Scientist: The target is a bacterial RelE/ParE family toxin from a type II toxin-antitoxin system. Where does the antibody Fv sit on it?

Colleague: On a surface of strands, helices and loops that mixes charged and aromatic side chains. All structures and binding effects here are computed rather than measured.

Scientist: The target sequence is: MYQLHIHKDAEKAFKKAPKRIREKAFICLKHFRDNGVKDCPYSIDTLKGKFKKFKYLEAKIGKDYRIVFRINEQDIYIRYAGTHNALGTG

The starting Fv is: VH: QVQLVQSGAEVAKPGTSVKLSCKASGYTFTSYAIQWVKQRPGQGLEWIGTIRPRSGNTGYAQKFQGKATLTADKSSKTVYMHLSSLASEDSAVYYCAREDPYFPGLLDYWGQGTSVTVSS VL: DIVMTQSHLSMSTSLGDPVSITCKASQDVIDYVAWYQQKPGQSPRRLIYSADSRDIGVPDRFTGSGAGTDFTFTISSVQAEDLAVYYCQQYADFTITFGGGTKLEIK

Modelled complex:
């Protein structure tokens, strides 16, 4: 029961991702829409430094693929998606 | 096209209250937060608070806790701001603005403003 | 609260000259800074978001730069219609704070 706001950068990343990553991303985003992060099938971690301060989280939907987002009440803002190195989160 | 039309100018006495309106059109009203901003004559912009029309949830800048109350009417696609215990420092132009679809806190469309004058 | 400071209340320039307006955040806001133009008697208009991204329809003489705490808004060749007050704004932490504004005057 959440509204997803998917940034253009995340949409572009999803379109470029391999099919198996797009399928995992769909499962993750559908879960977010329906339940938020509770019981998400993918690991959800707090980012470090300034990203943590601004309440960013990451979902690990593959060995190297991440969805970076933050939550304000019933709104989930998907800001980035991509490999760990491409996002600069590691 | 997105449009925010605000109510007309208000003149009020100290100690009274006023209720301002902001009517939205051209988009899905319940999908976007509305922010309110104060501007005293010759002064800068000051954030008052936000309302999420879907839930009715609000947040306020500390300075405006107890001064401003935001409500929304989904059927009329209108947000209201109630200002209480009016004083001379409440004389200002008040803007409503729509939150950007991708960035919380970023504003994309502004109403025309409503002038409030508090005088005895 | 994240404080946004514009150190100049006003700046004077001549038509055709460049001008730069600065804004300093009290803490790291990444690139979550917007710039608004408010012409006399008008509502603010967003020109720049994400520190350096121009909104649709904004002329390319308007640019933004910076990251972290130090941000700059530049008009490369000032036009008469650029007479306005310019505000920076942060939106990093779900709160909104504006700089105090810088009035651009044309001599």
């Amino acid at each position: 029961m959440y509204q997803l706001h998917i940034h253009k950068d995340a949409e572009k990343a999803f379109k470029k991702a391999p099919k198996r990553i797009r399928e995992k991303a769909f499962i993750c985003l559908k879960h977010f829409r329906d339940n938020g992060v509770k019981d998400c099938p993918y690991s959800i971690d707090t980012l470090k430094g300034k990203f943590k301060k601004f309440k960013y989280l990451e979902a690990k939907i593959g060995k190297d693929y991440r969805i970076v987002f933050r939550i304000n009440e019933q709104d989930i803002y998907i800001r980035y998606a991509g490999t760990h190195n491409a996002l600069g989160t590691g | 096209q997105v449009q925010l039309v605000q109510s007309g100018a208000e003149v009020a006495k100290p100690g009274t209250s006023v209720k301002l309106s902001c009517k939205a059109s051209g988009y899905t009203f319940t999908s976007y937060a509305i922010q309110w901003v104060k501007q005293r004559p010759g002064q800068g912009l000051e954030w008052i608070g936000t309302i999420r029309p879907r839930s009715g949830n609000t947040g306020y800048a500390q300075k405006f806790q107890g001064k401003a109350t935001l409500t929304a009417d989904k059927s009329s696609k209108t947000v209201y701001m109630h200002l209480s215990s009016l004083a001379s420092e409440d004389s200002a132009v008040y803007y409503c603005a729509r939150e950007d679809p991708y960035f919380p806190g970023l504003l994309d469309y502004w109403g025309q403003g409503t002038s409030v004058t508090v005088s005895s | 609260d994240i404080v946004m400071t514009q150190s100049h209340l006003s700046m004077s320039t001549s038509l055709g000259d460049p001008v730069s307006i600065t804004c300093k955040a009290s803490q790291d806001v990444i690139d979550y800074v917007a710039w608004y133009q408010q012409k006399p008697g008008q509502s603010p208009r967003r020109l720049i978001y994400s520190a350096d991204s121009r909104d649709i329809g904004v002329p390319d003489r308007f640019t933004g730069s910076g990251a972290g705490t130090d941000f700059t808004f530049t008009i490369s060749s000032v036009q008469a219609e650029d007479l306005a007050v310019y505000y920076c704004q942060q939106y990093a932490d779900f709160t909104i704070t504006f700089g105090g504004g810088t009035k651009l005057e044309i001599k």

Numbering runs sequentially along each chain, and binder residues are marked VH or VL. Each step is compared with the reference, the best design so far. What does VH G105N do?

Colleague: This CDR-H3 glycine has no lasting contact with the target. The change is predicted to be damaging, and no reliable bound arrangement emerges. The loop may need glycine's flexibility, but the contacts offer no explanation.

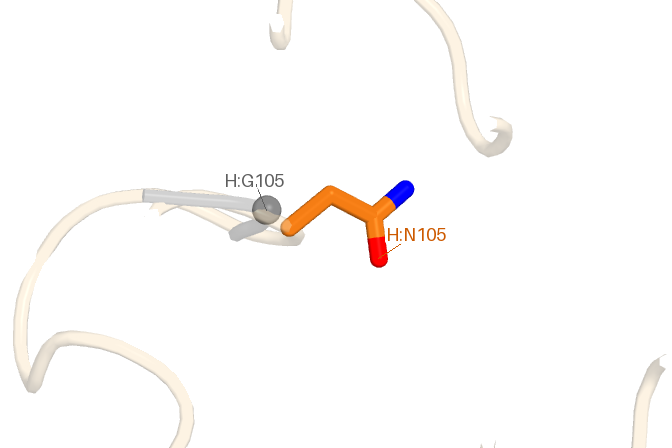
VH G105N has no target residue near enough to draw; close-ups show old side chains in gray, new ones in orange and target residues in blue. The close-ups each come from a single predicted structure, whose polar contacts are dashed; the text follows the consensus of the predictions, so the two can differ.

Scientist: And VL F94L, in CDR-L3?

Colleague: The phenylalanine rests against target K55, R70 and N72. Leucine is predicted to be damaging. Its placement is uncertain, but the smaller side chain may cover that patch less well.

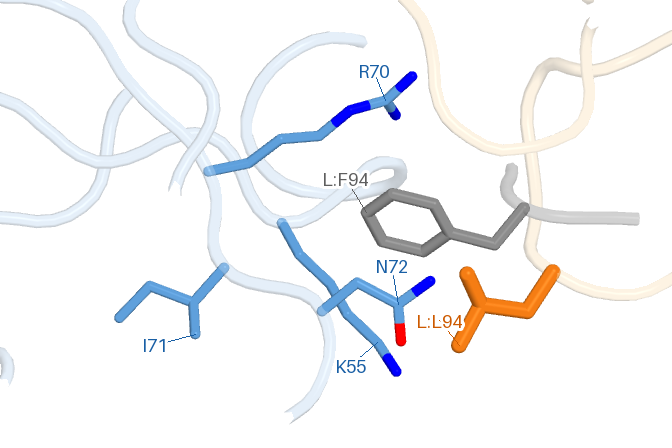
VL F94L is shown with target K55, R70, I71 and N72.

Scientist: What about VL Y32D + VL A92F?

Colleague: In CDR-L1, VL Y32 lies against target Y56 and hydrogen-bonds to it. In CDR-L3, VL A92 touches target F54 and makes a backbone hydrogen bond to target R70. The pair is predicted to be damaging, leaving no trustworthy complex. Crowding by phenylalanine is plausible, though either change could be responsible.

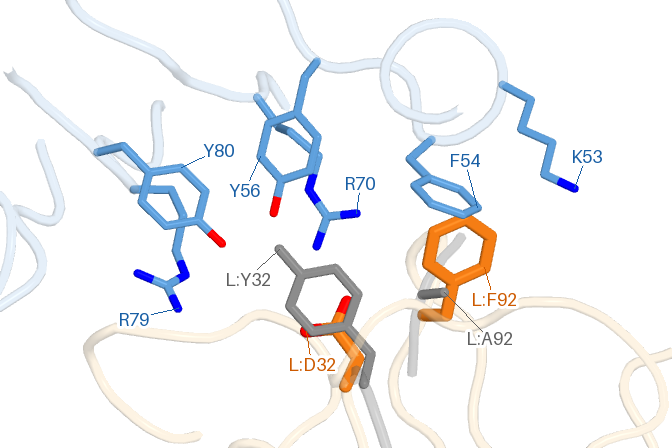
VL Y32D + VL A92F is shown with target K53, F54, Y56, R70, R79 and Y80.

Scientist: How does VL Q27D + VL A92T fare?

Colleague: VL Q27, in CDR-L1, hydrogen-bonds to target K53, while VL A92 meets target F54 and R70. This step is also predicted to be damaging, and the new contacts are unresolved. Branched threonine might fit poorly beside target F54, but its effect is not isolated.

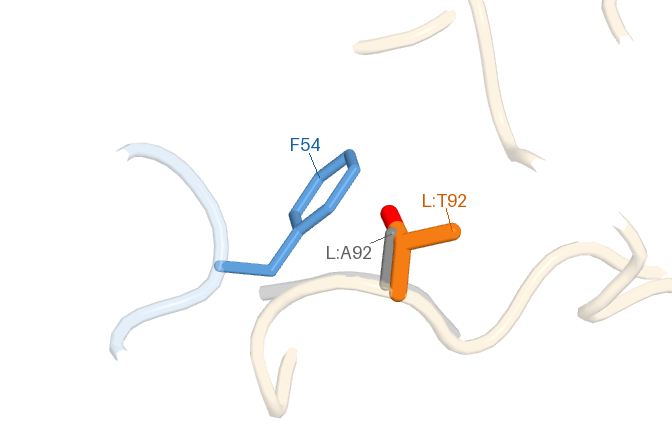
VL A92T is shown beside target F54.

Scientist: What happens with VH N57H + VH Y102L + VL Y49Q + VL D93I?

Colleague: VH N57 hydrogen-bonds to target E73, and VH Y102 lies against target I6 and H7. The framework residue VL Y49 grazes target K8, and VL D93 touches target F54. The prediction is that the combination is damaging. The complex is too uncertain to show why, and the starting design remains the reference.

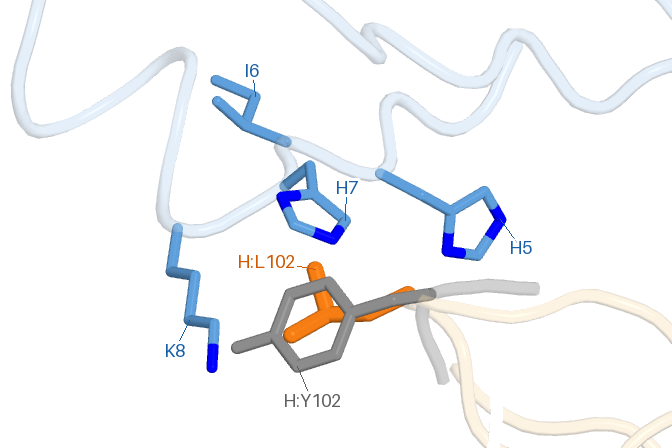
VH Y102L is shown with target H5, I6, H7 and K8.

Scientist: And VH F103I + VH P104E + VL Y32E + VL Y49E?

Colleague: In CDR-H3, VH F103 contacts target H7 and R79, and VH P104 rests on target Y77. VL Y32 meets target Y56, and VL Y49 brushes target K8. This step is predicted to be strongly advantageous and becomes the reference.

VH E104 forms a salt bridge with target R70 and a hydrogen bond to N72, while still touching Y77. VL E32 pairs with target R79 and hydrogen-bonds to target Y56 and Y80. VL E49 pairs with target K8 and hydrogen-bonds to target H7. VH I103 keeps only the target H7 contact. Elsewhere, VH R52 gains target N72 and E73, VH R54 loses its bond to target Q3, and VH Y102 loosens from target I6 and H7.

Matching glutamates to basic target residues probably drives the gain, although this step cannot divide the credit.

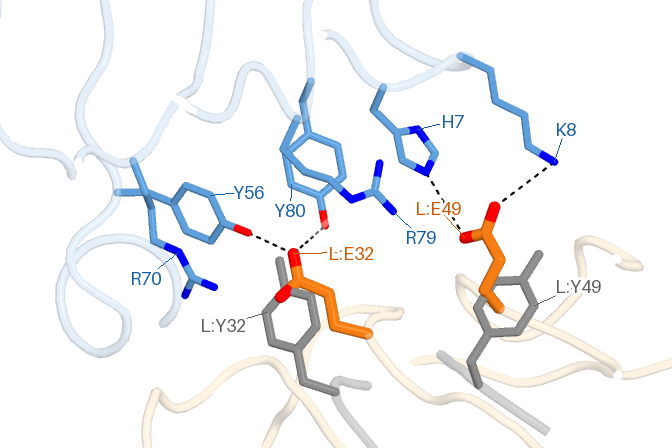
VL Y32E + VL Y49E is shown with target H7, K8, Y56, R70, R79 and Y80.

Scientist: What does VH R52K do, in CDR-H2?

Colleague: The arginine forms salt bridges with target E73 and D75 and hydrogen-bonds to the backbone of target N72. Lysine is predicted to be tolerated, with essentially no difference, so the reference keeps arginine. Lysine preserves those bonds and adds one to target N72, while VH S55 loses its bond to target E73. Either positive side chain seems to suit this acidic patch.

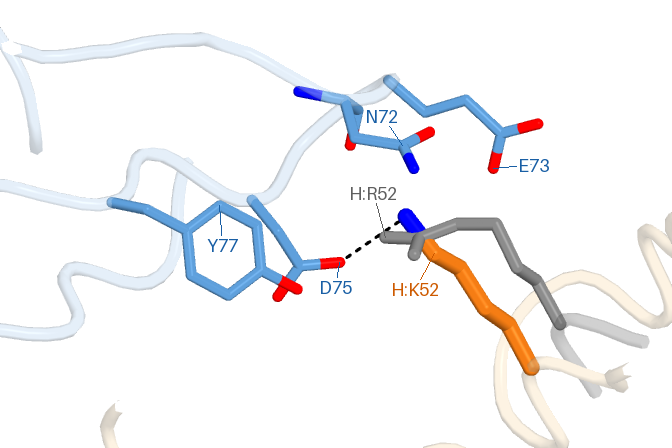
VH R52K is shown with target N72, E73, D75 and Y77.

Scientist: How about VH Y32D + VL Q27Y + VL E49D + VL F94G?

Colleague: VH Y32, in CDR-H1, has no regular target partner. VL Q27 bonds to target K53, VL E49 engages target H7 and K8, and VL F94 now only skims target N72. Together the changes are predicted to be damaging.

VL Y27 lies against target K53 and F54 without the hydrogen bond. VL D49 retains target K8 but loses H7, perhaps because aspartate is shorter. VH D32 still lacks a partner, and VL G94 hardly reaches target R70. VH bonds also rearrange, including loss of the salt bridge from VH R52 to target E73, so no single cause stands out.

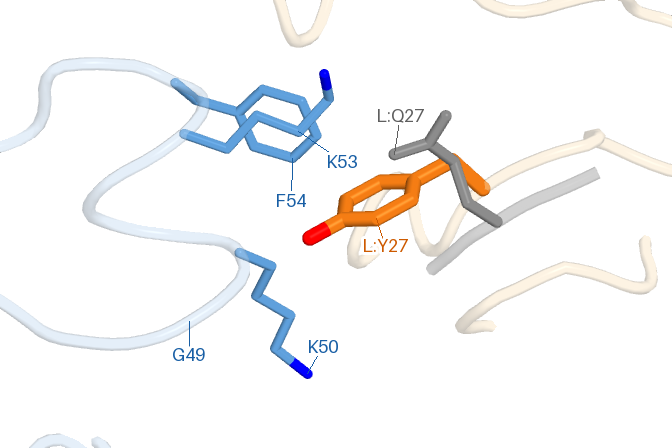
VL Q27Y is shown with target G49, K50, K53 and F54.

Scientist: And VL E32H + VL D93L?

Colleague: VL E32 links target Y56, R79 and Y80, and VL D93 touches target F54. The pair is predicted to be severely damaging. Leucine still touches target F54, but histidine keeps only target Y56. Losing the salt bridge and the bond to target Y80 is a likely cause, though contacts elsewhere shift too.

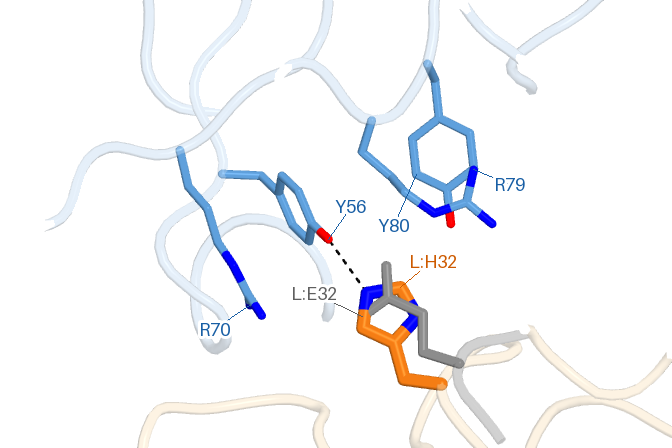
VL E32H is shown with target Y56, R70, R79 and Y80.

Scientist: What comes of VH I103T + VL D52S?

Colleague: VH I103 rests on target H7, while VL D52, in CDR-L2, has no persistent contact. The step is predicted to be advantageous, and both changes enter the reference. Threonine only brushes target H7 and Y77, serine finds no partner, and VH S31 loses its backbone bond to target Q3. These contacts do not explain the gain.

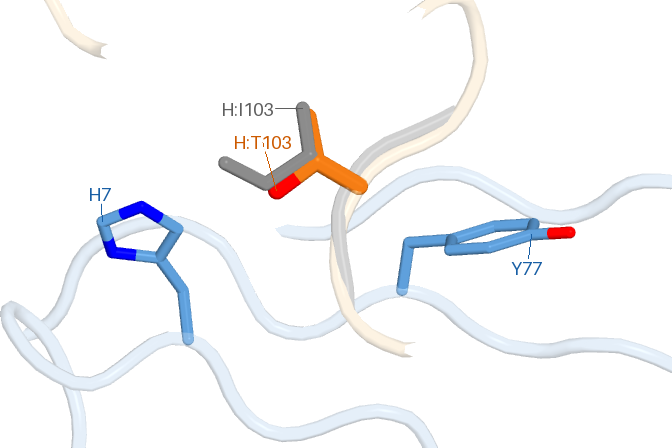
VH I103T is shown with target H7 and Y77.

Scientist: What about VL I30Q, in CDR-L1?

Colleague: The isoleucine sits against target K50 and F51. Glutamine is predicted to be highly damaging. It holds no stable contact, and the Fv sits differently on the target. A polar amide probably replaces a hydrophobic group poorly against a phenyl ring and lysine's hydrocarbon stem.

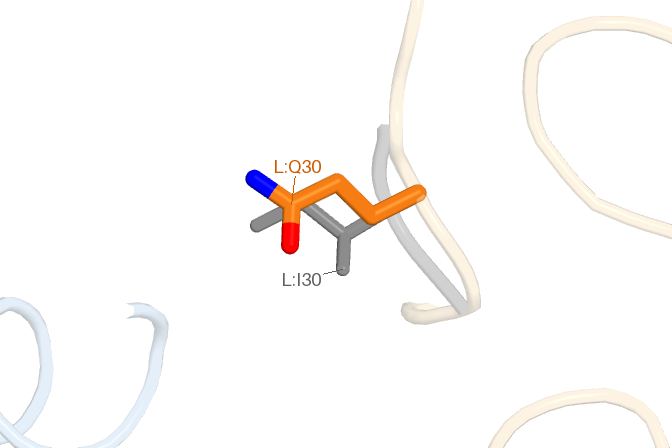
VL I30Q is shown with the old binder overlaid on the new pose and no target residue near enough to draw.

Scientist: And VL A92F by itself?

Colleague: Alanine still touches target F54 and bonds through its backbone to target R70. The change is predicted to be strongly damaging. The ring reaches target F51, K53 and F54, but the backbone bond disappears. VL I2 also loses target F54, and VL I30 loses target K50. The added bulk appears to displace more useful contacts than it supplies.

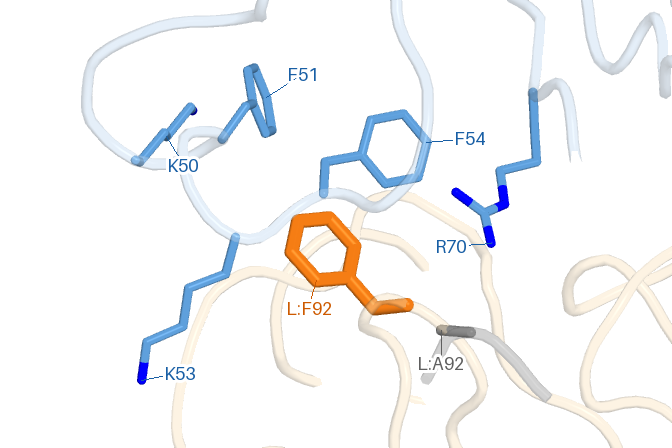
VL A92F is shown with target K50, F51, K53, F54 and R70.

Scientist: What if VL E49Y restores the starting tyrosine?

Colleague: The glutamate hydrogen-bonds to target H7 and pairs with target K8. Reverting is predicted to be damaging. Tyrosine leans on target H7 but makes neither bond, and VL S53 loses its hydrogen bond to target K8. This isolated change suggests that the polar network is worth more here than aromatic contact.

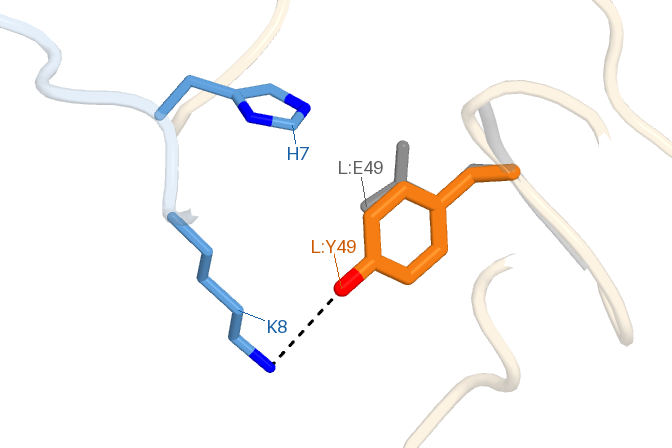
VL E49Y is shown with target H7 and K8.

Scientist: How does VH P101D + VH Y102W + VL E32K + VL Y91N fare?

Colleague: VH P101 makes a backbone hydrogen bond to target H5, and VH Y102 lightly contacts target H5, I6 and Y77. VL E32 engages target Y56, R79 and Y80, and VL Y91 grazes target R70. The set is predicted to be very damaging.

VH D101 keeps the backbone bond, VH W102 meets target H7, and VL N91 gains a backbone bond to target R70. VL K32 retains target Y56 but puts positive charge near target R70 and R79, while VL E49 loses its salt bridge. Repulsion is a reasonable suspect, though the other changes may contribute.

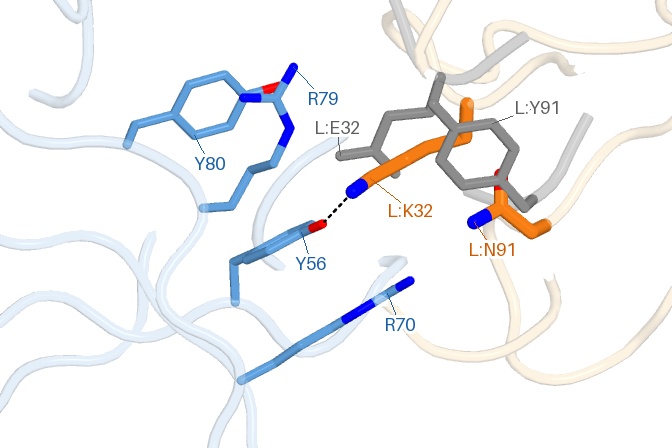
VL E32K + VL Y91N is shown with target Y56, R70, R79 and Y80.

Scientist: And VH P101L, in CDR-H3?

Colleague: The proline contacts target H5 through that backbone bond. Leucine is predicted to be advantageous and joins the reference. The bond survives, and both VH L101 and VH Y102 now settle against target H5. Better coverage of the histidine ring probably accounts for the gain.

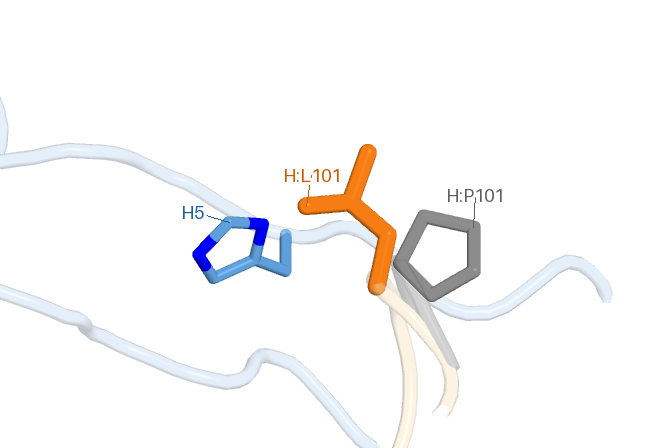
VH P101L is shown beside target H5.

Scientist: Which design is best overall?

Colleague: The one carrying VH P101L + VH F103T + VH P104E + VL Y32E + VL Y49E + VL D52S. It is predicted to be far better than the start, with a confidently modelled interface.

Its sequence is: VH: QVQLVQSGAEVAKPGTSVKLSCKASGYTFTSYAIQWVKQRPGQGLEWIGTIRPRSGNTGYAQKFQGKATLTADKSSKTVYMHLSSLASEDSAVYYCAREDLYTEGLLDYWGQGTSVTVSS VL: DIVMTQSHLSMSTSLGDPVSITCKASQDVIDEVAWYQQKPGQSPRRLIESASSRDIGVPDRFTGSGAGTDFTFTISSVQAEDLAVYYCQQYADFTITFGGGTKLEIK

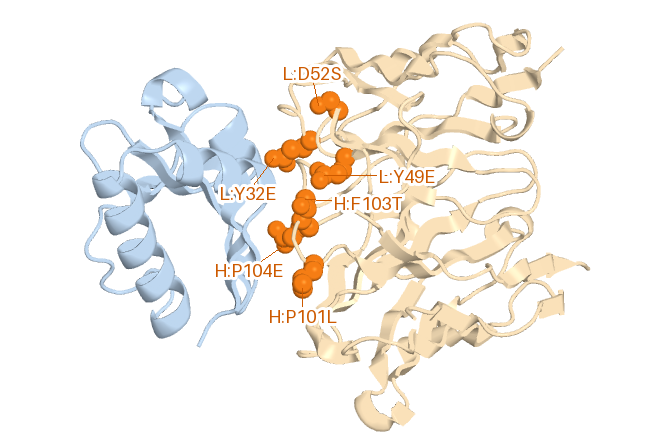
The whole final complex shows the target in pale blue, the binder in pale orange and side chains that differ from the start as orange spheres.

Scientist: So what does this target want from a binder?

Colleague: The predictions favor matched charges: glutamate at VL 32 for target R79, at VL 49 for target K8, and at VH 104 for target R70, each also making hydrogen bonds nearby. Of these, only VL E49 is supported by an isolated change. Opposite target E73 and D75, either arginine or lysine suits VH 52.

They also favor nonpolar side chains of fitting size: leucine at VH 101 against target H5, isoleucine at VL 30 against target K50 and F51, and small alanine at VL 92 beside target F54, with its backbone free to bond to target R70.

They argue against a bulky ring at VL 92, a polar amide at VL 30 and tyrosine at VL 49. Combined changes cast doubt on histidine or lysine at VL 32, and results on the starting design favor leaving VH G105 and VL F94 in place.